Interviewer: Which surface does this nanobody cover on its target, a PadR family transcriptional regulator from Draconibacterium?

The target sequence: MAKPISKSLMGATSMLMILSILKQKDSYGYEISKILFKESDGRIDWQAGSLYPILKKMEKQGLIKSDWLIEDNSRARRYYTILDKGLEKMDELREDWQLLCTILNKLLVNAGAEPITKE

The starting binder: QVQLVETGGGLVQAGGSLRLSCAASGSTSNIVAMGWFRQAPGKEREFVATIGSRGGSTYYADSVKGRFTISRDNGKNMVYLQMHSLKPEDTAIYYCAAARPLSGSSGDVDVYWGQGTQVTVSS

Here is the predicted structure of the unmutated complex.
């Protein structure tokens, strides 16, 4: 598909993306990575080694919790659920991102570049 | 090394109720999930219900939703399956399962199985 999103921008946005997915439904790591791959048309392709440390950090911070479930094919999966602190953090990150987009638009226009547009 | 022993199976008429119990022994300190599967004659073993250790998250096969309830005691070494409104198609050997992680929070797990208990639902 297309060029991957930069690693630094991914690092800054990963928590917001994961919280947004979990607000919609409880999910497990592989499913989260597949959702992001599909929603980004392949531009976000997280490997297990990248995703699970982020989930572990978020759980330690109290943003999400997890539980193991034994599923249809005798496989166990670790499901994640967003907590109230996670919802608050999601709102905080969304507001910060909106502010950054406003600031960047001003700087880009002053530099003679096209502003960031939201579709 | 986890040993699982199911009890509570038997013969019951359609519409009846049974409660299955499963006791875990051995290296049980790190069991993270328990569940029930069943196998009817000539069929593959199929999932019935599962329960996690932390928040008591539960998941059920569509065929048993609303009729079966899985529960776990606070000691985390017992799991129960309360069955109501039993149907002849629920006739099967019911197996208890337990999952224990091999390493870390996101690694592979071992799944341990009991010997099974027969449930027979007569029409």
């Amino acid at each position: 598909m297309a060029k991957p999103i930069s690693k630094s921008l991914m690092g800054a946005t990963s928590m917001l993306m994961i919280l947004s997915i979990l607000k919609q439904k409880d999910s497990y790591g592989y499913e989260i990575s597949k959702i992001l791959f599909k929603e980004s048309d392949g531009r976000i392709d997280w490997q297990a080694g990248s995703l699970y440390p982020i989930l572990k950090k978020m759980e330690k911070q109290g943003l999400i919790k997890s539980d193991w479930l034994i599923e249809d094919n005798s496989r166990a999966r670790r499901y994640y659920t967003i907590l109230d602190k996670g919802l608050e953090k999601m709102d905080e990150l969304r507001e910060d991102w909106q502010l950054l987009c406003t600031i960047l638009n001003k700087l880009l226009v002053n530099a003679g570049a096209e502003p960031i547009t939201k579709e | 090394q986890v040993q699982l022993v199911e009890t509570g199976g038997g013969l019951v008429q359609a519409g009846g109720s049974l409660r299955l119990s499963c006791a875990a022994s051995g290296s049980t300190s790190n069991i993270v999930a328990m569940g029930w599967f069943r196998q009817a004659p000539g069929k593959e073993r199929e999932f019935v219900a599962t329960i996690g250790s932390r928040g008591g998250s539960t998941y059920y096969a569509d065929s048993v939703k609303g009729r079966f309830t899985i529960s776990r005691d606070n000691g985390k070494n017992m799991v129960y399956l309360q069955m109501h409104s039993l149907k002849p198609e629920d006739t099967a050997i019911y197996y208890c399962a337990a999952a224990r992680p091999l390493s870390g929070s996101s690694g592979d797990v071992d799944v341990y199985w009991g010997q099974g208990t027969q449930v027979t639902v007569s029409s």

Designer: Mainly a strand carrying the target's Asp67, Trp68, Leu69 and Ile70, plus Tyr52 on a helix. Numbering is sequential along each chain, not an antibody scheme. Every structure and binding effect here is computed, not measured.

Interviewer: What does G52K do in the binder's CDR2?

Designer: Predicted affinity falls. Gly52 grazes the target's Asp67, Trp68 and Leu69, while the lysine variant cannot be placed reliably. There is probably little room here. The starting design remains the baseline, the best so far.

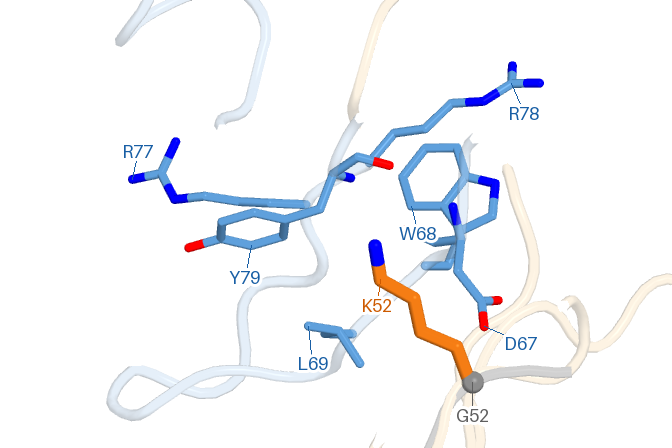
G52K laid onto the earlier pose near target Asp67, Trp68 and Leu69, with the old side chain gray, the new orange and the target blue. Only one of the repeated predictions is pictured each time, with dashes for its possible hydrogen bonds; the text follows the consensus of the predictions, so the two can differ.

Interviewer: And S106P, G107D and V111I together in CDR3?

Designer: Predicted affinity increases, and this becomes the baseline. Pro106 rests on the target's Tyr52, as serine does. Asp107 adds packing and a hydrogen bond to that tyrosine, and Ile111 reaches target Ser74 and Arg75, where valine only brushes Ser74. Any of these could contribute.

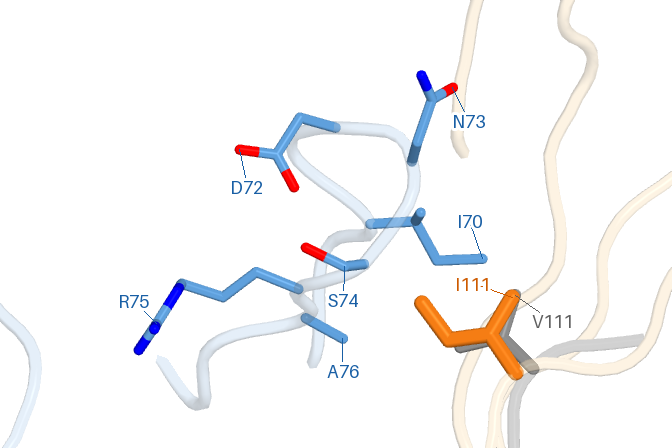
V111I beside target Ser74 and Arg75.

Interviewer: What about L102R, also in CDR3?

Designer: Predicted affinity is about the same. Neither side chain touches the target consistently, so the baseline keeps leucine.

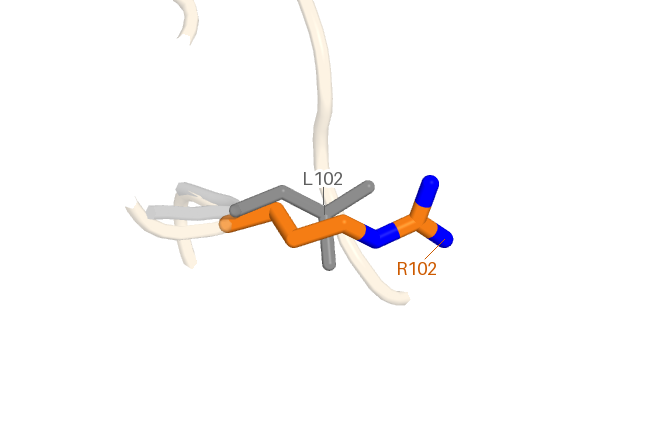
L102R, with no target residue close enough to draw.

Interviewer: V109L, in the same loop?

Designer: That variant is predicted to bind worse and is dropped. Val109 sits against the target's Trp68 and Ala76; with leucine, the placement becomes uncertain. The longer side chain may not fit.

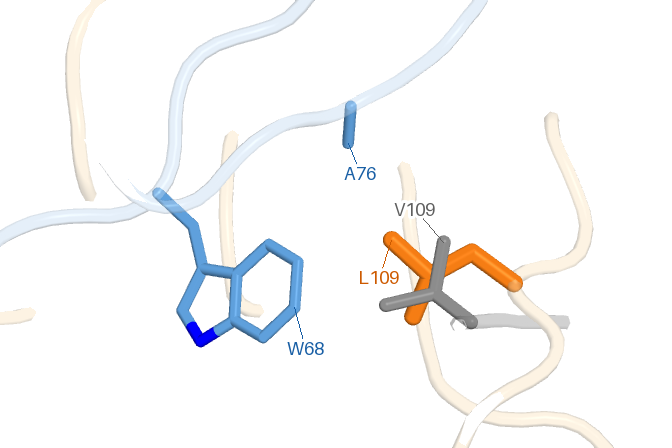
V109L beside target Trp68 and Ala76.

Interviewer: How does I111D fare?

Designer: Predicted affinity decreases, so isoleucine stays. Ile111 lies against target Ser74 and Arg75, whereas aspartate yields no dependable complex. Despite the nearby positive charge, nonpolar contact seems more useful here.

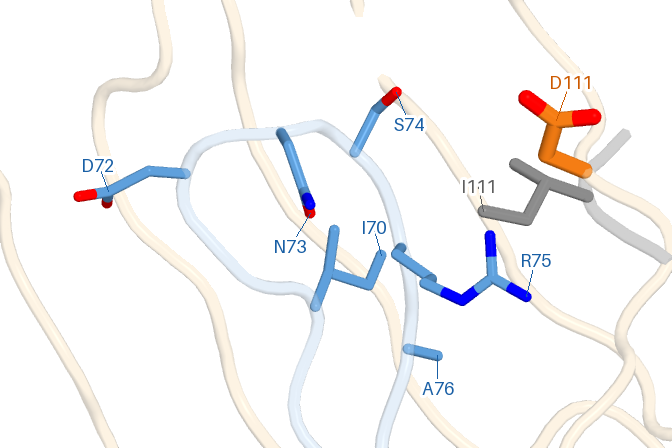
I111D beside target Ser74 and Arg75.

Interviewer: Suppose G52L and G55R in CDR2 come with A97I in CDR3?

Designer: Predicted affinity falls sharply, and none is kept. In the baseline, Gly55's backbone hydrogen-bonds to target Asp67, and Ala97 just reaches target Ile70. The variant has no clear binding position. Crowding at 52 would echo the lysine result, though the changes cannot be separated.

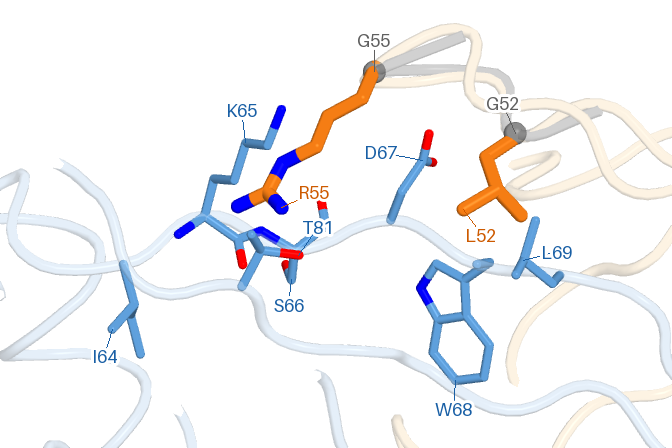
G52L and G55R laid onto the earlier pose near target Asp67 and Trp68.

Interviewer: What happens with S57I in CDR2?

Designer: It is predicted to bind worse, so serine stays. Ser57 hydrogen-bonds to target Asp67 through both backbone and side chain. Isoleucine leaves the arrangement unresolved, perhaps because its branched, nonpolar shape sits badly beside that carboxylate.

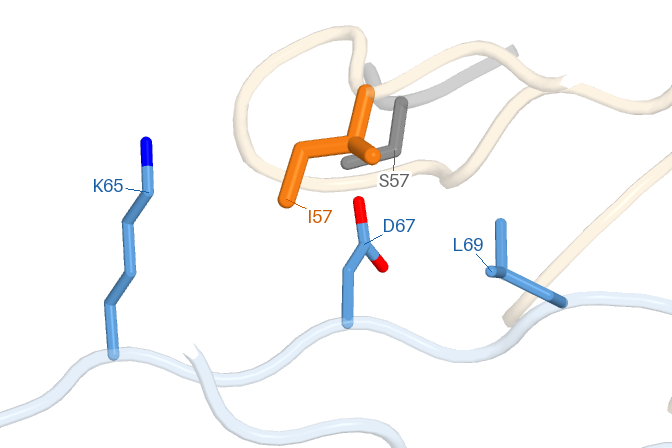
S57I near target Lys65, Asp67 and Leu69.

Interviewer: And G35D, T50V, S57T and A97W, across all three loops?

Designer: Predicted affinity decreases steeply, with no trustworthy placement, and the baseline stands. The binder's Gly35, Thr50 and Ala97 all border target Ile70. Valine lacks the hydroxyl Thr50 offers to that residue's backbone, aspartate brings charge and tryptophan brings bulk. Threonine also adds a branch beside target Asp67. No single cause stands out.

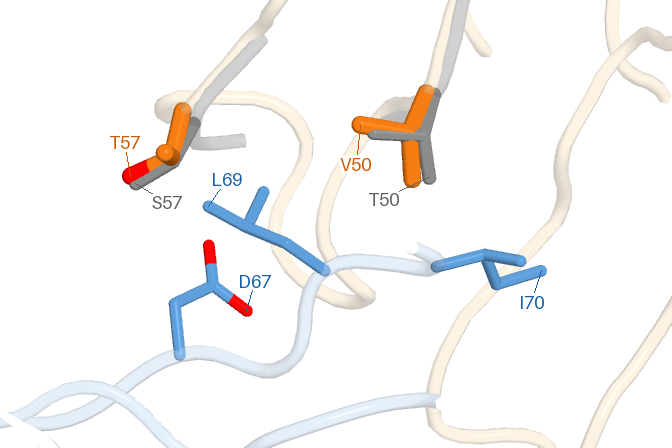
S57T and T50V laid onto the earlier pose near target Asp67, Leu69 and Ile70.

Interviewer: What of V32Q in CDR1 with G55E in CDR2?

Designer: Predicted affinity rises, and both enter the baseline. Gln32 meets target Trp68, as valine does. Glu55 keeps the backbone bond to target Asp67 and now leans on it and on Lys65, whose positive charge may suit glutamate. The binder's Ser53 and Arg54 also gain contacts along that strand, so the benefit may be shared.

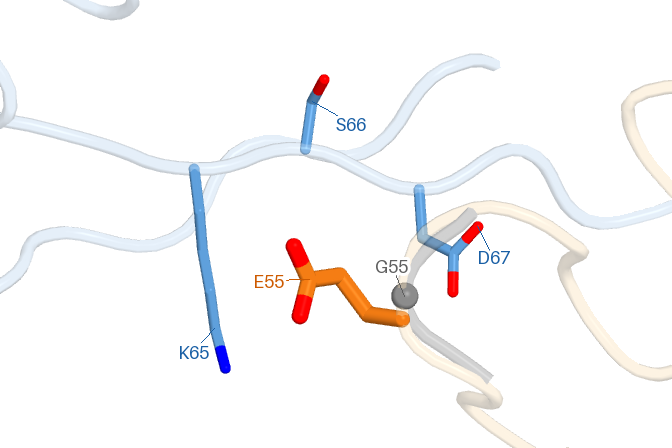
G55E beside target Lys65, Ser66 and Asp67.

Interviewer: How about Q32L, S53N and P101M, one in each loop?

Designer: Predicted affinity hardly moves, and the baseline stays. Leu32 still touches target Trp68, and Asn53 keeps the backbone bond to target Asp67. Met101 loses proline's contact with Trp68, and some contacts with target Ser66 and Tyr52 disappear too. The contacts do not explain why this costs so little.

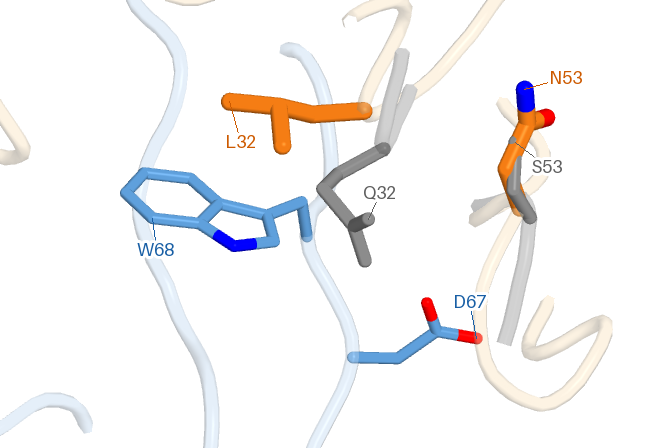
Q32L and S53N near target Asp67 and Trp68.

Interviewer: G56D alone, in CDR2?

Designer: This variant is predicted to bind worse and is set aside. Gly56's backbone bonds to target Asp67, but Asp56 merely skims target Lys65, and the binder's Arg54 and Glu55 lose contacts as well. In this sequence, aspartate seems to unsettle the loop.

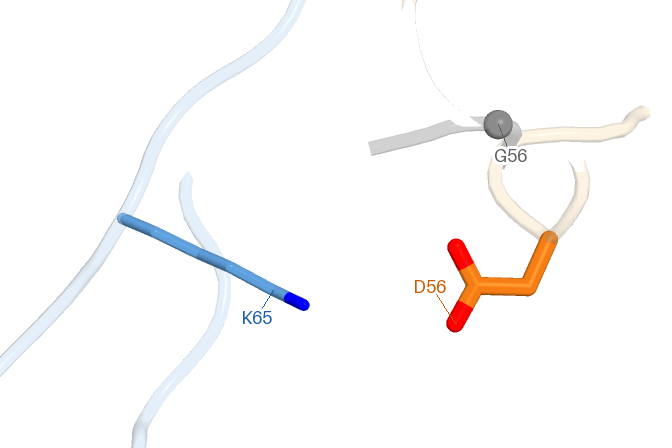
G56D near target Lys65, with the old binder laid onto the new pose.

Interviewer: What about R54L, G56S, S57Y and D107N?

Designer: Predicted affinity falls, so none carries forward. Leu54 gives up arginine's salt bridge to target Glu59 and its bonds to Ser66. The binder's positions 55 to 57 lose their hydrogen bonds to target Asp67, although Tyr57 reaches target Leu69, Tyr79 and Thr81. Asn107 still bonds to target Tyr52. The new contacts apparently cannot offset the losses.

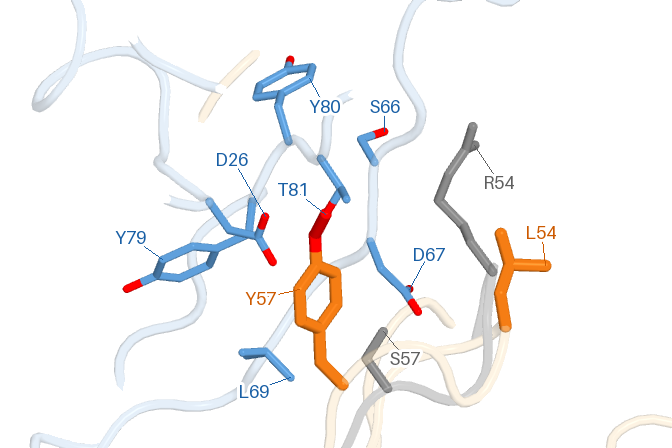
S57Y and R54L near target Ser66, Asp67, Leu69, Tyr79 and Thr81.

Interviewer: And Q32V, R54I, G56D and A97I?

Designer: Predicted affinity increases, making this the baseline. Val32 retains contact with target Trp68. Ile54 forfeits the salt bridge, but packs against Trp68 and removes a positive charge near target Arg78. Ile97 fills in against target Ile70 and Ser74. Asp56 keeps its backbone bond to target Asp67 this time, suggesting that its effect depends on its neighbors. Credit belongs to the combination.

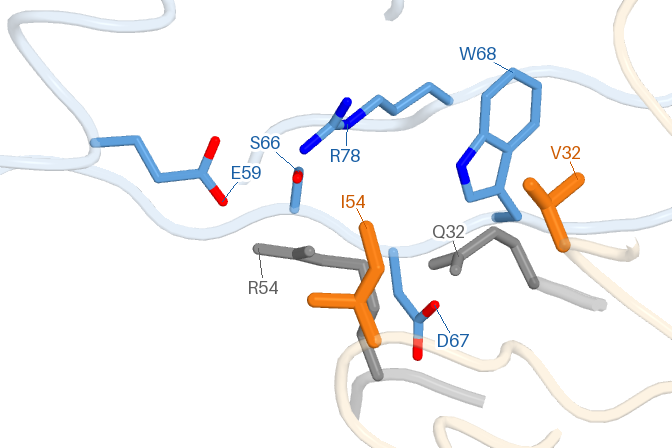
R54I and Q32V near target Glu59, Asp67, Trp68 and Arg78.

Interviewer: What do A33Y, G52Y and I54K do?

Designer: The variant is predicted to bind far worse and is discarded. The binder sits differently: Tyr33 touches target Trp68 but loses alanine's contact with Ile70, Lys54 has no lasting partner, and the binder's new Tyr52 bonds to target Arg78. Large rings replacing small residues plausibly force the shift.

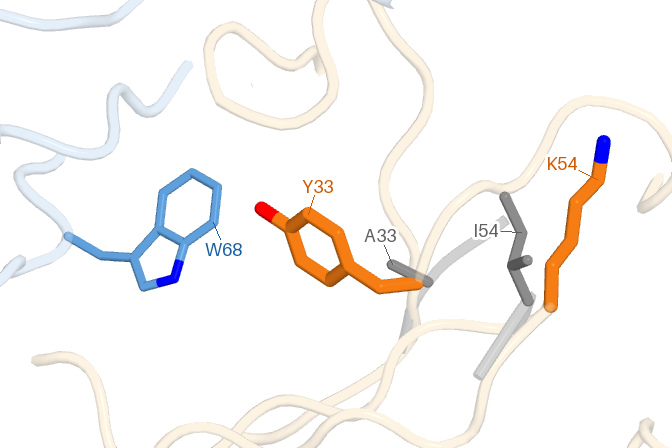
I54K and A33Y near target Trp68, with the old binder laid onto the new pose.

Interviewer: S53F with S57G, both in CDR2?

Designer: Predicted affinity is essentially unchanged, and the baseline keeps both serines. Each position retains its backbone bond to target Asp67. Ser57's side-chain bond disappears, so the backbone may matter more here.

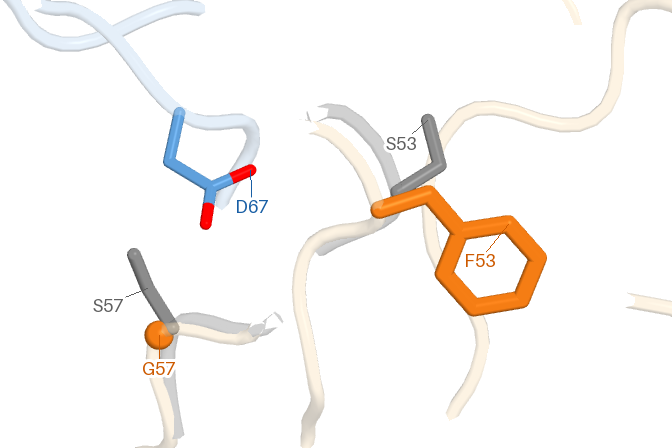
S57G and S53F beside target Asp67.

Interviewer: What about A33R in CDR1?

Designer: Predicted affinity decreases greatly, so alanine remains. Ala33 nestles against target Trp68 and Ile70, and arginine gives no convincing arrangement. That nonpolar spot probably cannot take a long, charged side chain.

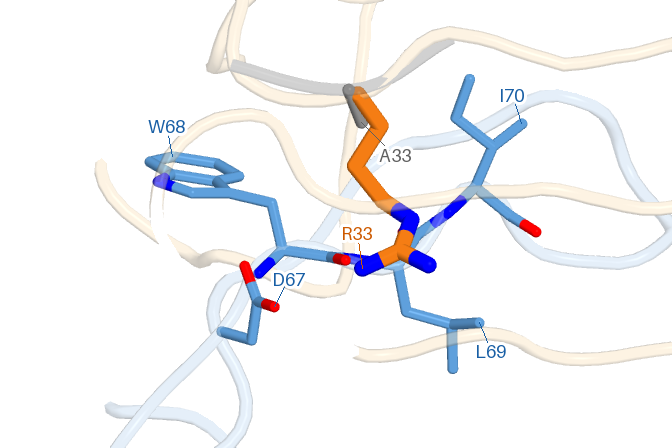
A33R laid onto the earlier pose near target Trp68 and Ile70.

Interviewer: And E55G, D56G and D107Y?

Designer: They are predicted to bind worse together, leaving the baseline intact. Both glycines keep backbone bonds to target Asp67, but Glu55's packing goes. Tyr107 trades the hydrogen bond to target Tyr52 for packing on it and Ala48. The binder's Ile54 and Pro101 also lose touch with target Trp68. Either loop could be responsible.

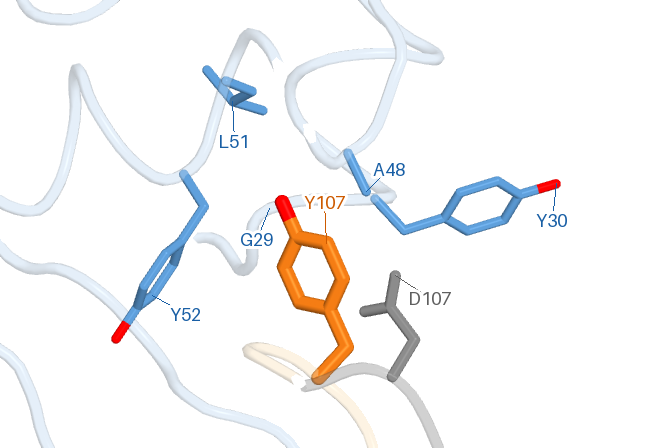
D107Y near target Ala48 and Tyr52.

Interviewer: What does P101L do in CDR3?

Designer: Predicted affinity rises, and leucine is kept. Like proline, it rests on target Trp68, perhaps covering the ring better. The binder's Asp107 also regains packing against target Tyr52.

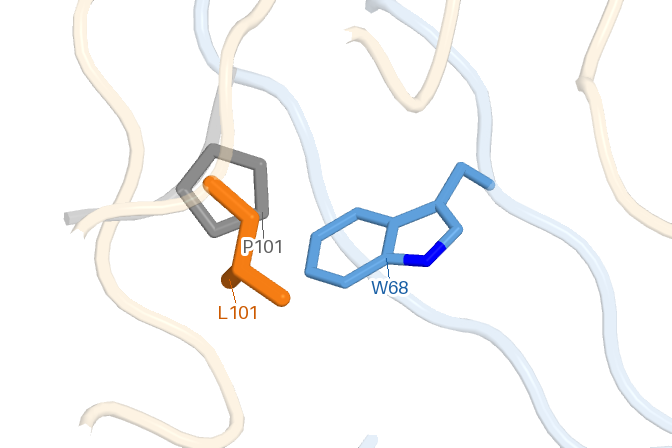
P101L beside target Trp68.

Interviewer: Which design comes out best overall?

Designer: That one. It is predicted to bind far better than the start, with moderate confidence in the modelled interface. It carries R54I, G55E, G56D, A97I, P101L, S106P, G107D and V111I.

Its sequence: QVQLVETGGGLVQAGGSLRLSCAASGSTSNIVAMGWFRQAPGKEREFVATIGSIEDSTYYADSVKGRFTISRDNGKNMVYLQMHSLKPEDTAIYYCIAARLLSGSPDDVDIYWGQGTQVTVSS

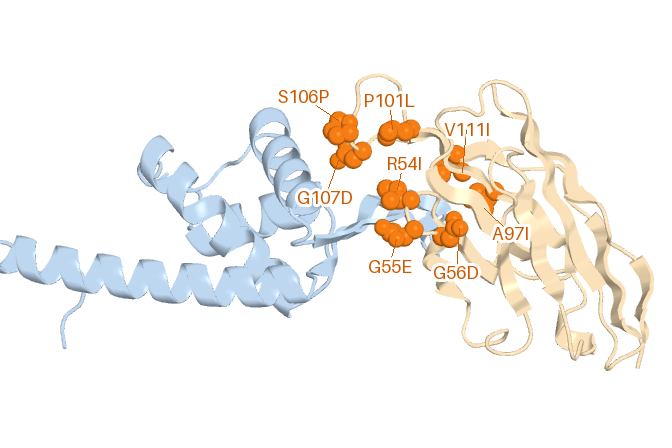
The whole final complex, with the target pale blue, the binder pale orange and side chains that differ from the start as orange spheres.

Interviewer: So what does this target want from a binder?

Designer: The predictions favor a CDR2 whose backbone, from 53 to 57, hydrogen-bonds to target Asp67. They favor nonpolar cover for target Trp68 from the binder's Val32, Ala33, Ile54, Leu101 and Val109, and for target Ile70 from Phe37, Ile97 and Ala99, with Thr50 bonding to its backbone. Against target Tyr52, the favored design has Pro106 and a hydrogen-bonding Asp107. Several of these arrive in groups, so their individual worth is uncertain.

The predictions argue against enlarging the binder's Ala33 or Gly52, and against leucine at 109, isoleucine at 57 or aspartate at 111. Aspartate at 56 appears acceptable only with suitable accompanying changes.